# Binder variants against a Candida albicans SET domain

The target is the SET domain of the H3 lysine-36 specific histone-lysine N-methyltransferase from Candida albicans.

Target sequence: SKVKVIQTELKGYGLIAEQDIEENQFIYEYIGEVIDEISFRQRMIEYDLRHLKHFYFMMLSNDSFIDATEKGSLGRFINHSCNPNAFVDKWHVGDRLRMGIFAKRKISRGEEITFDYN

Starting binder sequence: SELEKLEKAVKKPDPDPEEVEKALKKLLKEVKKSKNKDEEIKDLEKYIKKIRKIPSKSPRNRLLRIQIKAEIEAFIFKQRGPGTLYKFINDN

The predicted pose of the binder on its target:
């Protein structure tokens, strides 16, 4: 695997490179459950009412979102940086549109992988 | 930016309706300077009206506060567009 999850504090997580990753190379898919805006708003309410401490969404398109909270993978652990070394872009997995995480520049083994959440 | 300030205000574990209203009004001012933002202006004015009707932080109104929070967060997502990530971490 190109990446590894690390825990930097009791509840802080991050994603690091396990090998050198070249510019524009595919790193990982931002995996989760694809939902519409109505479901997104309902889940925001549900998670808040149940006092869920961590939840993760990514906007996939104008009408769809990825909920990585329960059915996500390592991609959900990527942290924000204003000077990131990765970016997200649309990516096809079979016949479905998904989000891929790609290297913005060369990433050295052991370096934390980040992208601009905006 | 005013969008970032609104986001910070609504992401607090128990958002202050007055703080959220102030952030919404500032964002509305900024959005009114742009062309072709009629739908966004209508949405922001709607959220301001809704937040004004909620007494500060009473337990009775918690569901209403959560509902308007979700509407505002969906609005923020749409302003930033595809690829935008929302990560919520509530520290104990």

All structures and outcomes here are computed predictions about the binding interface, not measurements.

## G to I at position 83

Changing G to I at position 83, in the binder's strand, scores below the starting design. G83 shares a backbone hydrogen bond with target M59, whereas the variant cannot be placed reliably, leaving its contacts unknown. The starting design remains the incumbent, the best so far.

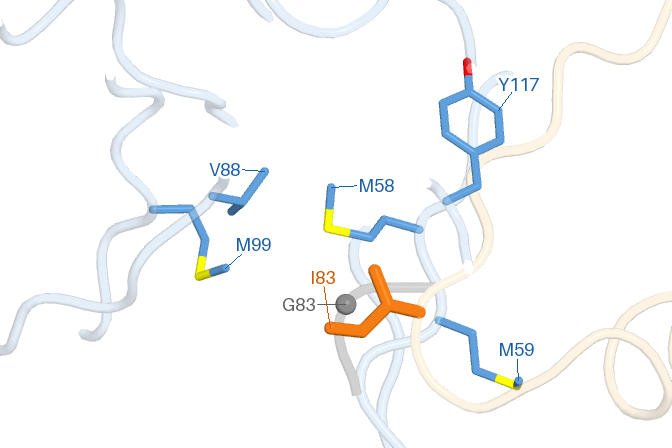
G to I at position 83, with the old residue gray, the new orange, and target M58, M59, V88, M99 and Y117 blue. These views use one predicted model apiece and draw its polar contacts as dashes; a bond that most other predictions lack is treated as absent in the text.

## E to Q at position 71

Replacing E with Q at position 71, in the binder's fourth helix, is computed to be neutral and is not kept. E71 only grazes target R41 and Q71 makes no lasting contact, suggesting this charge matters little.

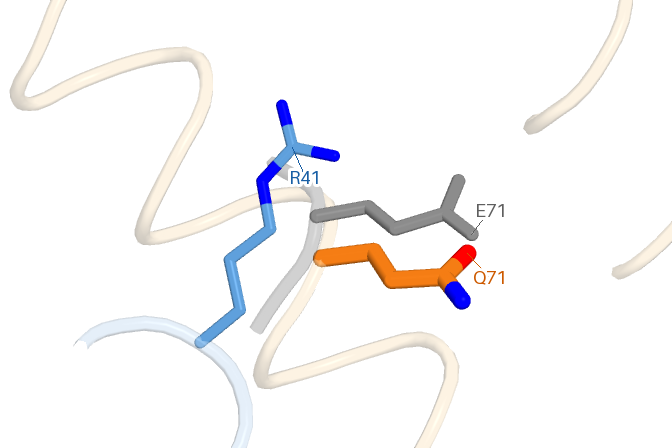
E to Q at position 71, beside target R41.

## K to L at position 78

K to L at position 78, in the same helix, is expected to hurt. K78 forms a salt bridge with target E37, which leucine cannot do. That may explain the result, although the variant's placement is uncertain. K78 stays.

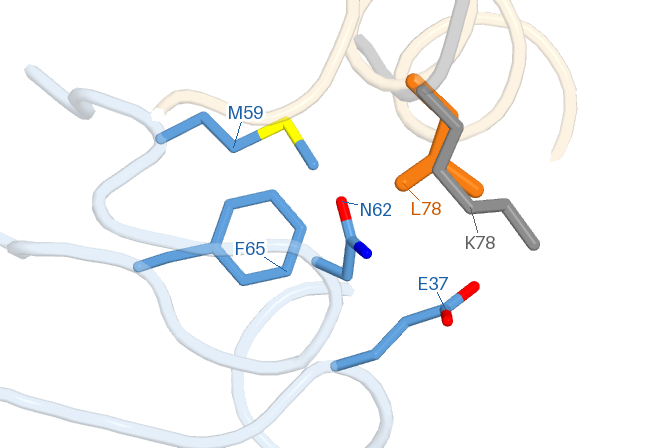
K to L at position 78, overlaid on the earlier pose near target E37, M59, N62 and F65.

## E to A at position 73

With E to A at helix position 73, the design is predicted to bind far better. E73 lies against target M44, while A73 rests on target F40. Elsewhere, binder K69 and P82 gain contacts with target M44 and L60, respectively, though binder R62 loses its salt bridge to target D48. A small, helix-friendly side chain probably suits this nonpolar patch better than a charged one. This design becomes the incumbent.

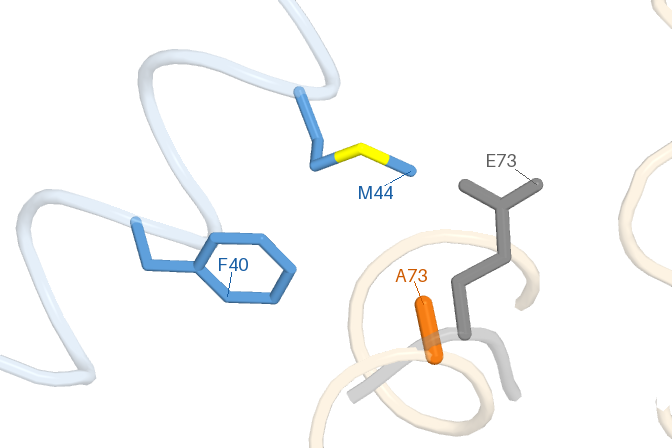
E to A at position 73, with target F40 and M44.

## K to L at position 57

The predicted effect of K to L at position 57, in a binder loop, is negative, so K57 stays. Neither residue touches the target consistently. Binder K69 leaves target M44 and binder R80 gains a hydrogen bond to the backbone of target N118, but these remote shifts offer no clear explanation.

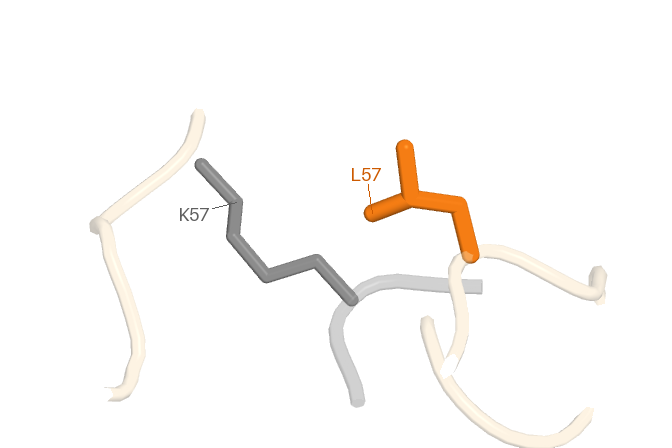
K to L at position 57, with no target residue close enough to draw.

## A to G at position 73 and G to N at position 83

Together, A to G at position 73 and G to N at position 83 score far below the incumbent. G73 keeps little of alanine's contact with target F40. N83 retains the backbone bond to target M59 and reaches target V88 and M99. Glycine may loosen the helix, or the polar asparagine may fit poorly among nonpolar neighbors. Neither is kept.

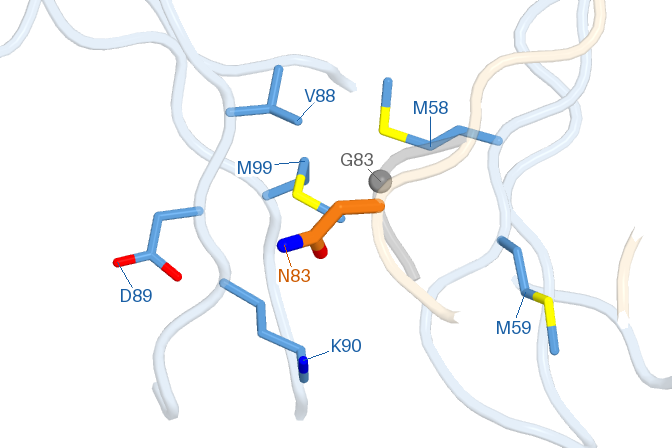
G to N at position 83, with target residues including M59, V88 and M99.

## I to L at position 66 and K to A at position 87

Combining I to L at position 66 with K to A at position 87 is computed to be favorable. On the helix, L66 covers target I45, D48 and L49 as isoleucine does. On the strand, A87 keeps target Y56 but gives up lysine's contact with target Y117 and hydrogen bond to target N79. Binder A70 and A73 gain target M44, while a few other contacts lapse.

Leucine generally suits helices better than isoleucine, but neither replacement can be credited alone. Both enter the incumbent.

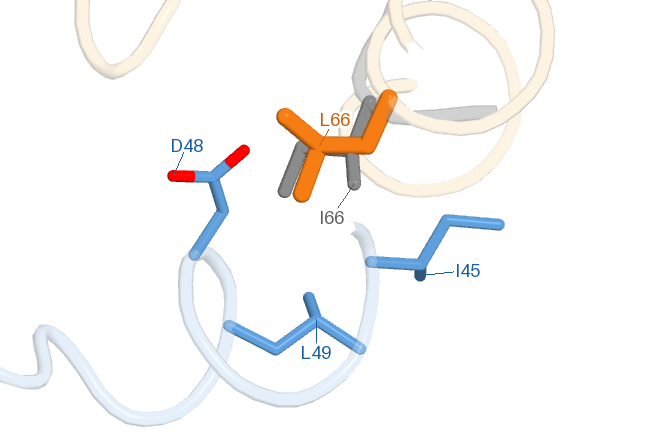
I to L at position 66, against target I45, D48 and L49.

## K to M at position 78 and A to F at position 87

The design with K to M at position 78 and A to F at position 87 is predicted to bind far worse and is dropped. M78 trades the salt bridge with target E37 for contact with target M59 and N62. Binder F87 touches target Y117 as well as Y56, while binder R80 loses its backbone bond and packing with target N118. The added nonpolar contact apparently cannot offset the losses.

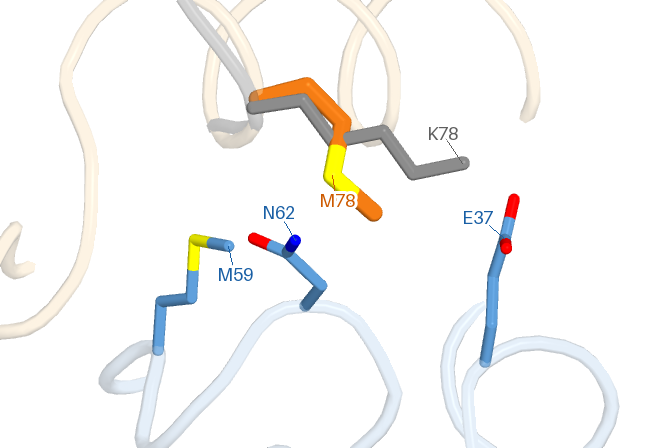
K to M at position 78, near target E37, M59 and N62.

## K to Y at position 69

K to Y at helix position 69 is computed to be unfavorable. Lysine lays its chain on target M44 and pairs its charge with target D48, whereas tyrosine finds no stable partner. Binder A70 and A73 also lose target M44. Binder R62 regains its salt bridge to target D48, seemingly too little compensation. K69 stays.

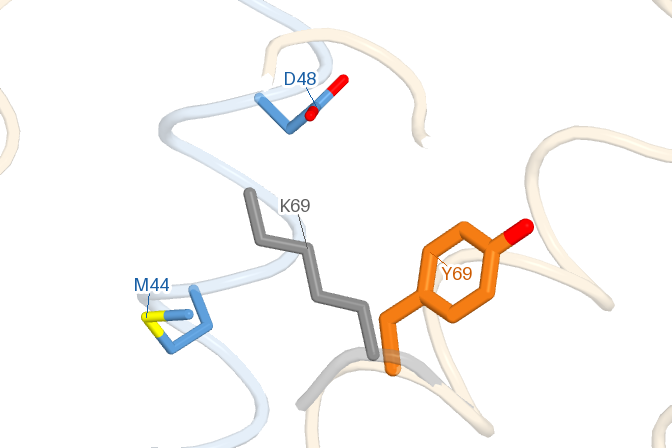
K to Y at position 69, with target M44 and D48.

## G to M at position 83

G to M at position 83 scores below the incumbent and is set aside. M83 preserves the backbone bond to target M59 and adds contacts with target V88, D89 and M99. However, binder P82 loses target L60 and binder A70 loses target M44, suggesting that accommodating a side chain here disturbs the fit elsewhere.

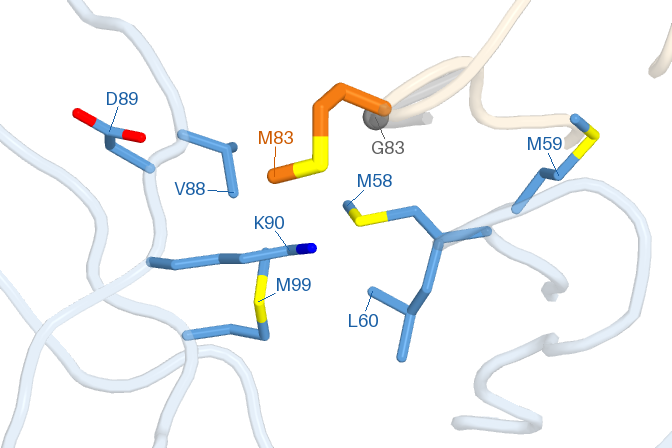
G to M at position 83, with target residues including M59, V88, D89 and M99.

## R to P at position 80

R to P at position 80, at the helix's end, is expected to hurt greatly. R80 lies against target N118 and hydrogen-bonds to it through the binder backbone; P80 holds no target contact. Proline lacks a backbone NH and restricts the chain, so it may distort the turn toward the strand. R80 stays.

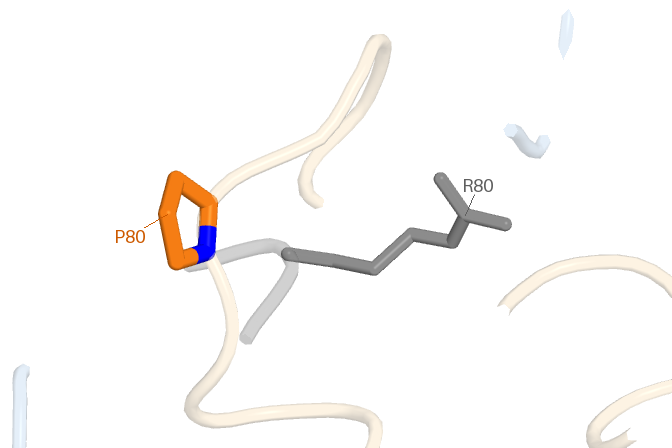
R to P at position 80, with the old binder overlaid on the new pose and no target residue near enough to draw.

## R to M at position 80 and G to I at position 83

For R to M at position 80 with G to I at position 83, the predicted effect is strongly negative. M80 still touches target N118, but the hydrogen bonds to it from binder positions 80 and 84 disappear. I83 keeps its backbone bond to target M59 and meets target V88, K90 and M99. Lost polar contacts and added bulk could both contribute. Neither replacement is kept.

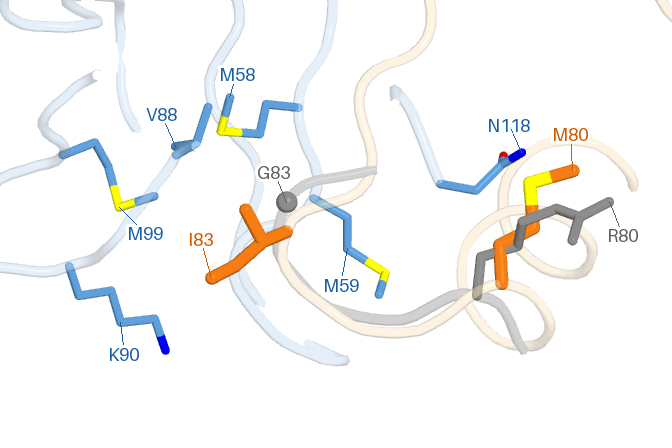
R to M at position 80 and G to I at position 83, with target residues including M59, V88, M99 and N118.

## G to W at position 81

Changing G to W at position 81, in the loop between helix and strand, scores far below the incumbent. G81 only brushes target M59, while W81 lies on target M59 and S61. Meanwhile, binder R62, A70 and A73 lose target L49, I45 and M44, respectively. The loop may need glycine's flexibility to seat the helix, and G81 stays.

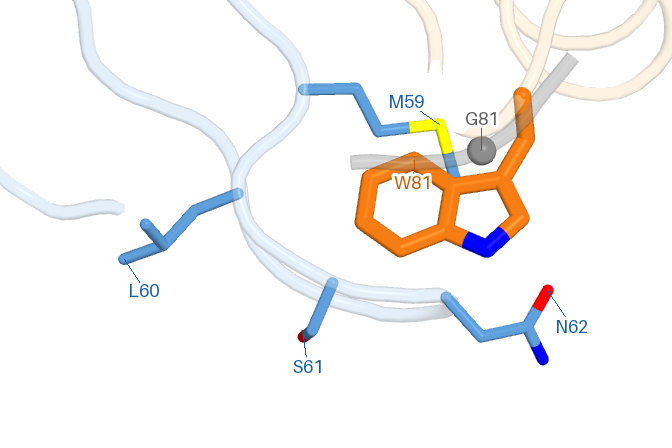
G to W at position 81, beside target M59, L60, S61 and N62.

## L to W at position 66 and F to H at position 88

Pairing L to W at position 66 with F to H at position 88 is computed to be highly unfavorable. W66 keeps target D48 and L49 but loses I45, and binder R62 loses its hold on that target helix. H88 retains phenylalanine's backbone bond and packing with target F55. Tryptophan's bulk or histidine's polarity could be responsible, and both are dropped.

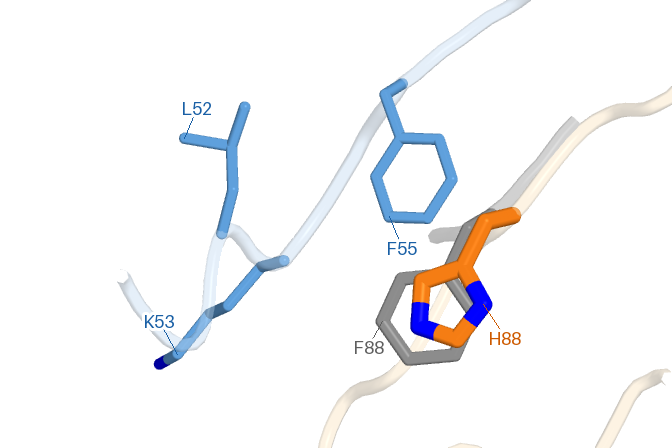
F to H at position 88, near target L52, K53 and F55.

## K to E at position 69 and F to N at position 88

With K to E at position 69 and F to N at position 88, predicted binding is far worse. No dependable placement emerges, so any explanation is tentative. Glutamate would repel target D48, lysine's salt-bridge partner, and asparagine lacks the ring that lies against target F55. The incumbent stands.

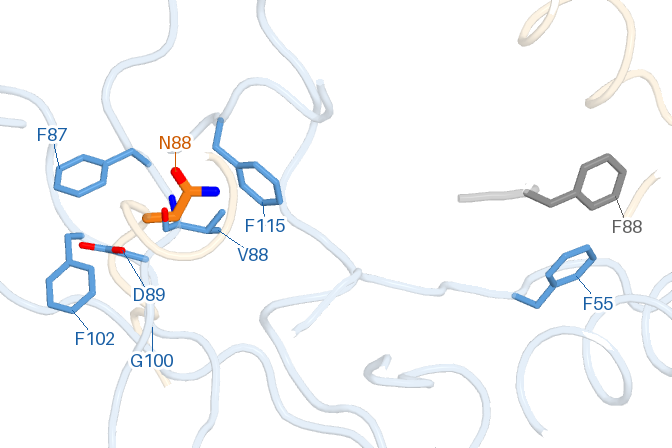
F to N at position 88, overlaid on the earlier pose among target residues including F55, F102 and F115.

## Y to M at position 86

Y to M at strand position 86 is expected to help. M86 keeps the backbone bond to target F57 but sheds tyrosine's contacts with target M44 and F55. Binder P82 gains target S61, while binder A70 and A73 lose target M44, and A70 also loses target I45. These contacts do not explain the gain. The design becomes the incumbent.

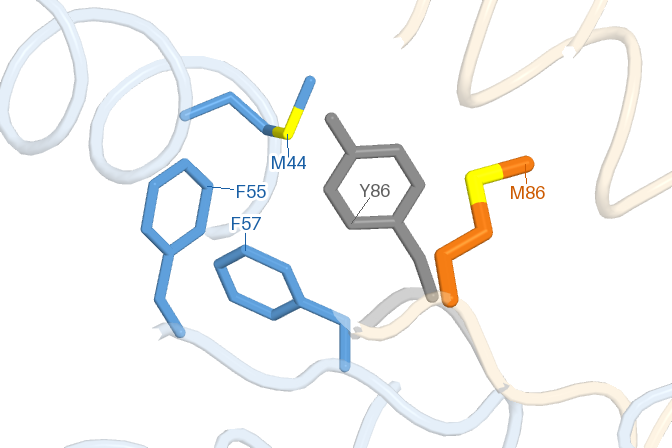
Y to M at position 86, with target M44, F55 and F57.

## R to Q at position 62

R to Q at helix position 62 scores about level with the incumbent and is not adopted. R62 hydrogen-bonds to the backbone of target D48 and rests on target L49; Q62 merely skims L49. Binder A70 regains target M44, so arginine's contacts may be either dispensable or offset.

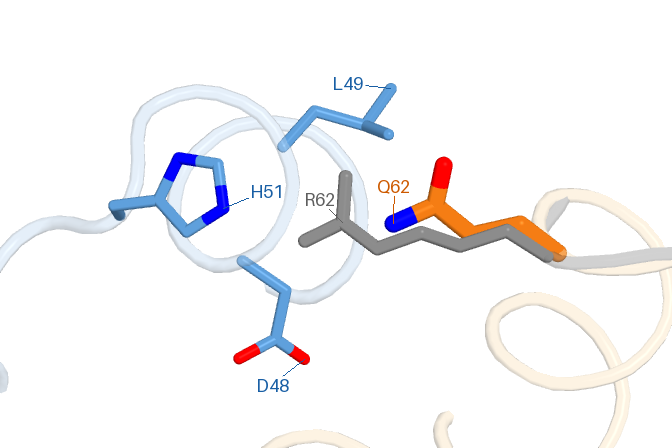
R to Q at position 62, near target D48, L49 and H51.

## I to L at position 89 and N to H at position 92

I to L at position 89 with N to H at position 92 leaves predicted binding essentially unchanged. Leucine meets target H54 and Y56 just as isoleucine does. At the binder's tip, N92 hardly reaches target K53, and H92 has no persistent partner. Neither replacement is carried forward.

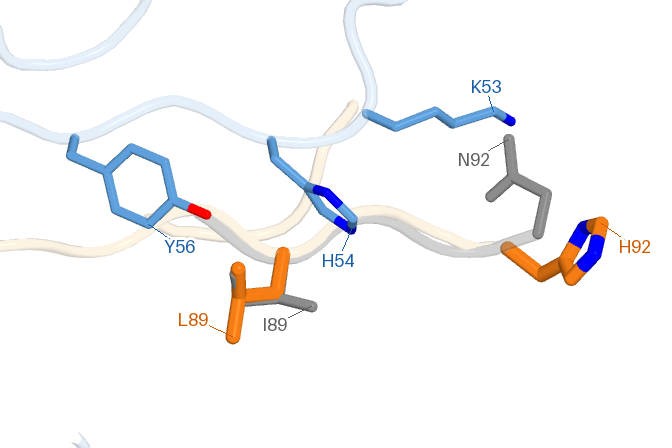
I to L at position 89 and N to H at position 92, with target K53, H54 and Y56.

## The resulting design

The best design overall scores far above the start. It carries I to L at position 66, E to A at position 73, Y to M at position 86 and K to A at position 87.

Final sequence: SELEKLEKAVKKPDPDPEEVEKALKKLLKEVKKSKNKDEEIKDLEKYIKKIRKIPSKSPRNRLLRLQIKAEIAAFIFKQRGPGTLMAFINDN

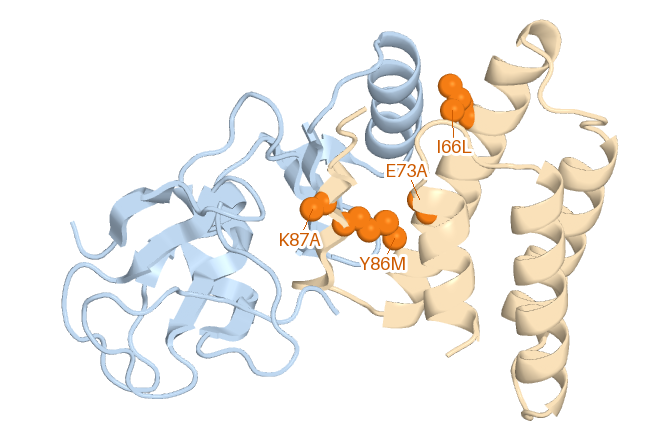
The final complex, with the target pale blue, the binder pale orange and side chains that differ from the start as orange spheres.

## What the predictions favor

Along the binder's helix, the predictions favor nonpolar side chains of suitable size: a small A73 against target F40, an aromatic F77 among target F40, F57, M59 and F65, and an aliphatic L66 over target I45 and L49. They also favor positive charges at binder positions 69 and 78, opposite target D48 and E37, and R80 beside target N118.

The binder's strand pairs through its backbone with target F55, F57, M59 and Y117, while binder L85, F88 and I89 supply nonpolar packing. Methionine is preferred to tyrosine at position 86. Support for binder L66 and A87 is joint, and binder F77 and L85 are never varied.

The predictions argue against glutamate at binder position 73, proline at 80, losing either lysine salt bridge, and replacing the glycines at 81 and 83, where larger residues can add contacts yet every design carrying one scores lower.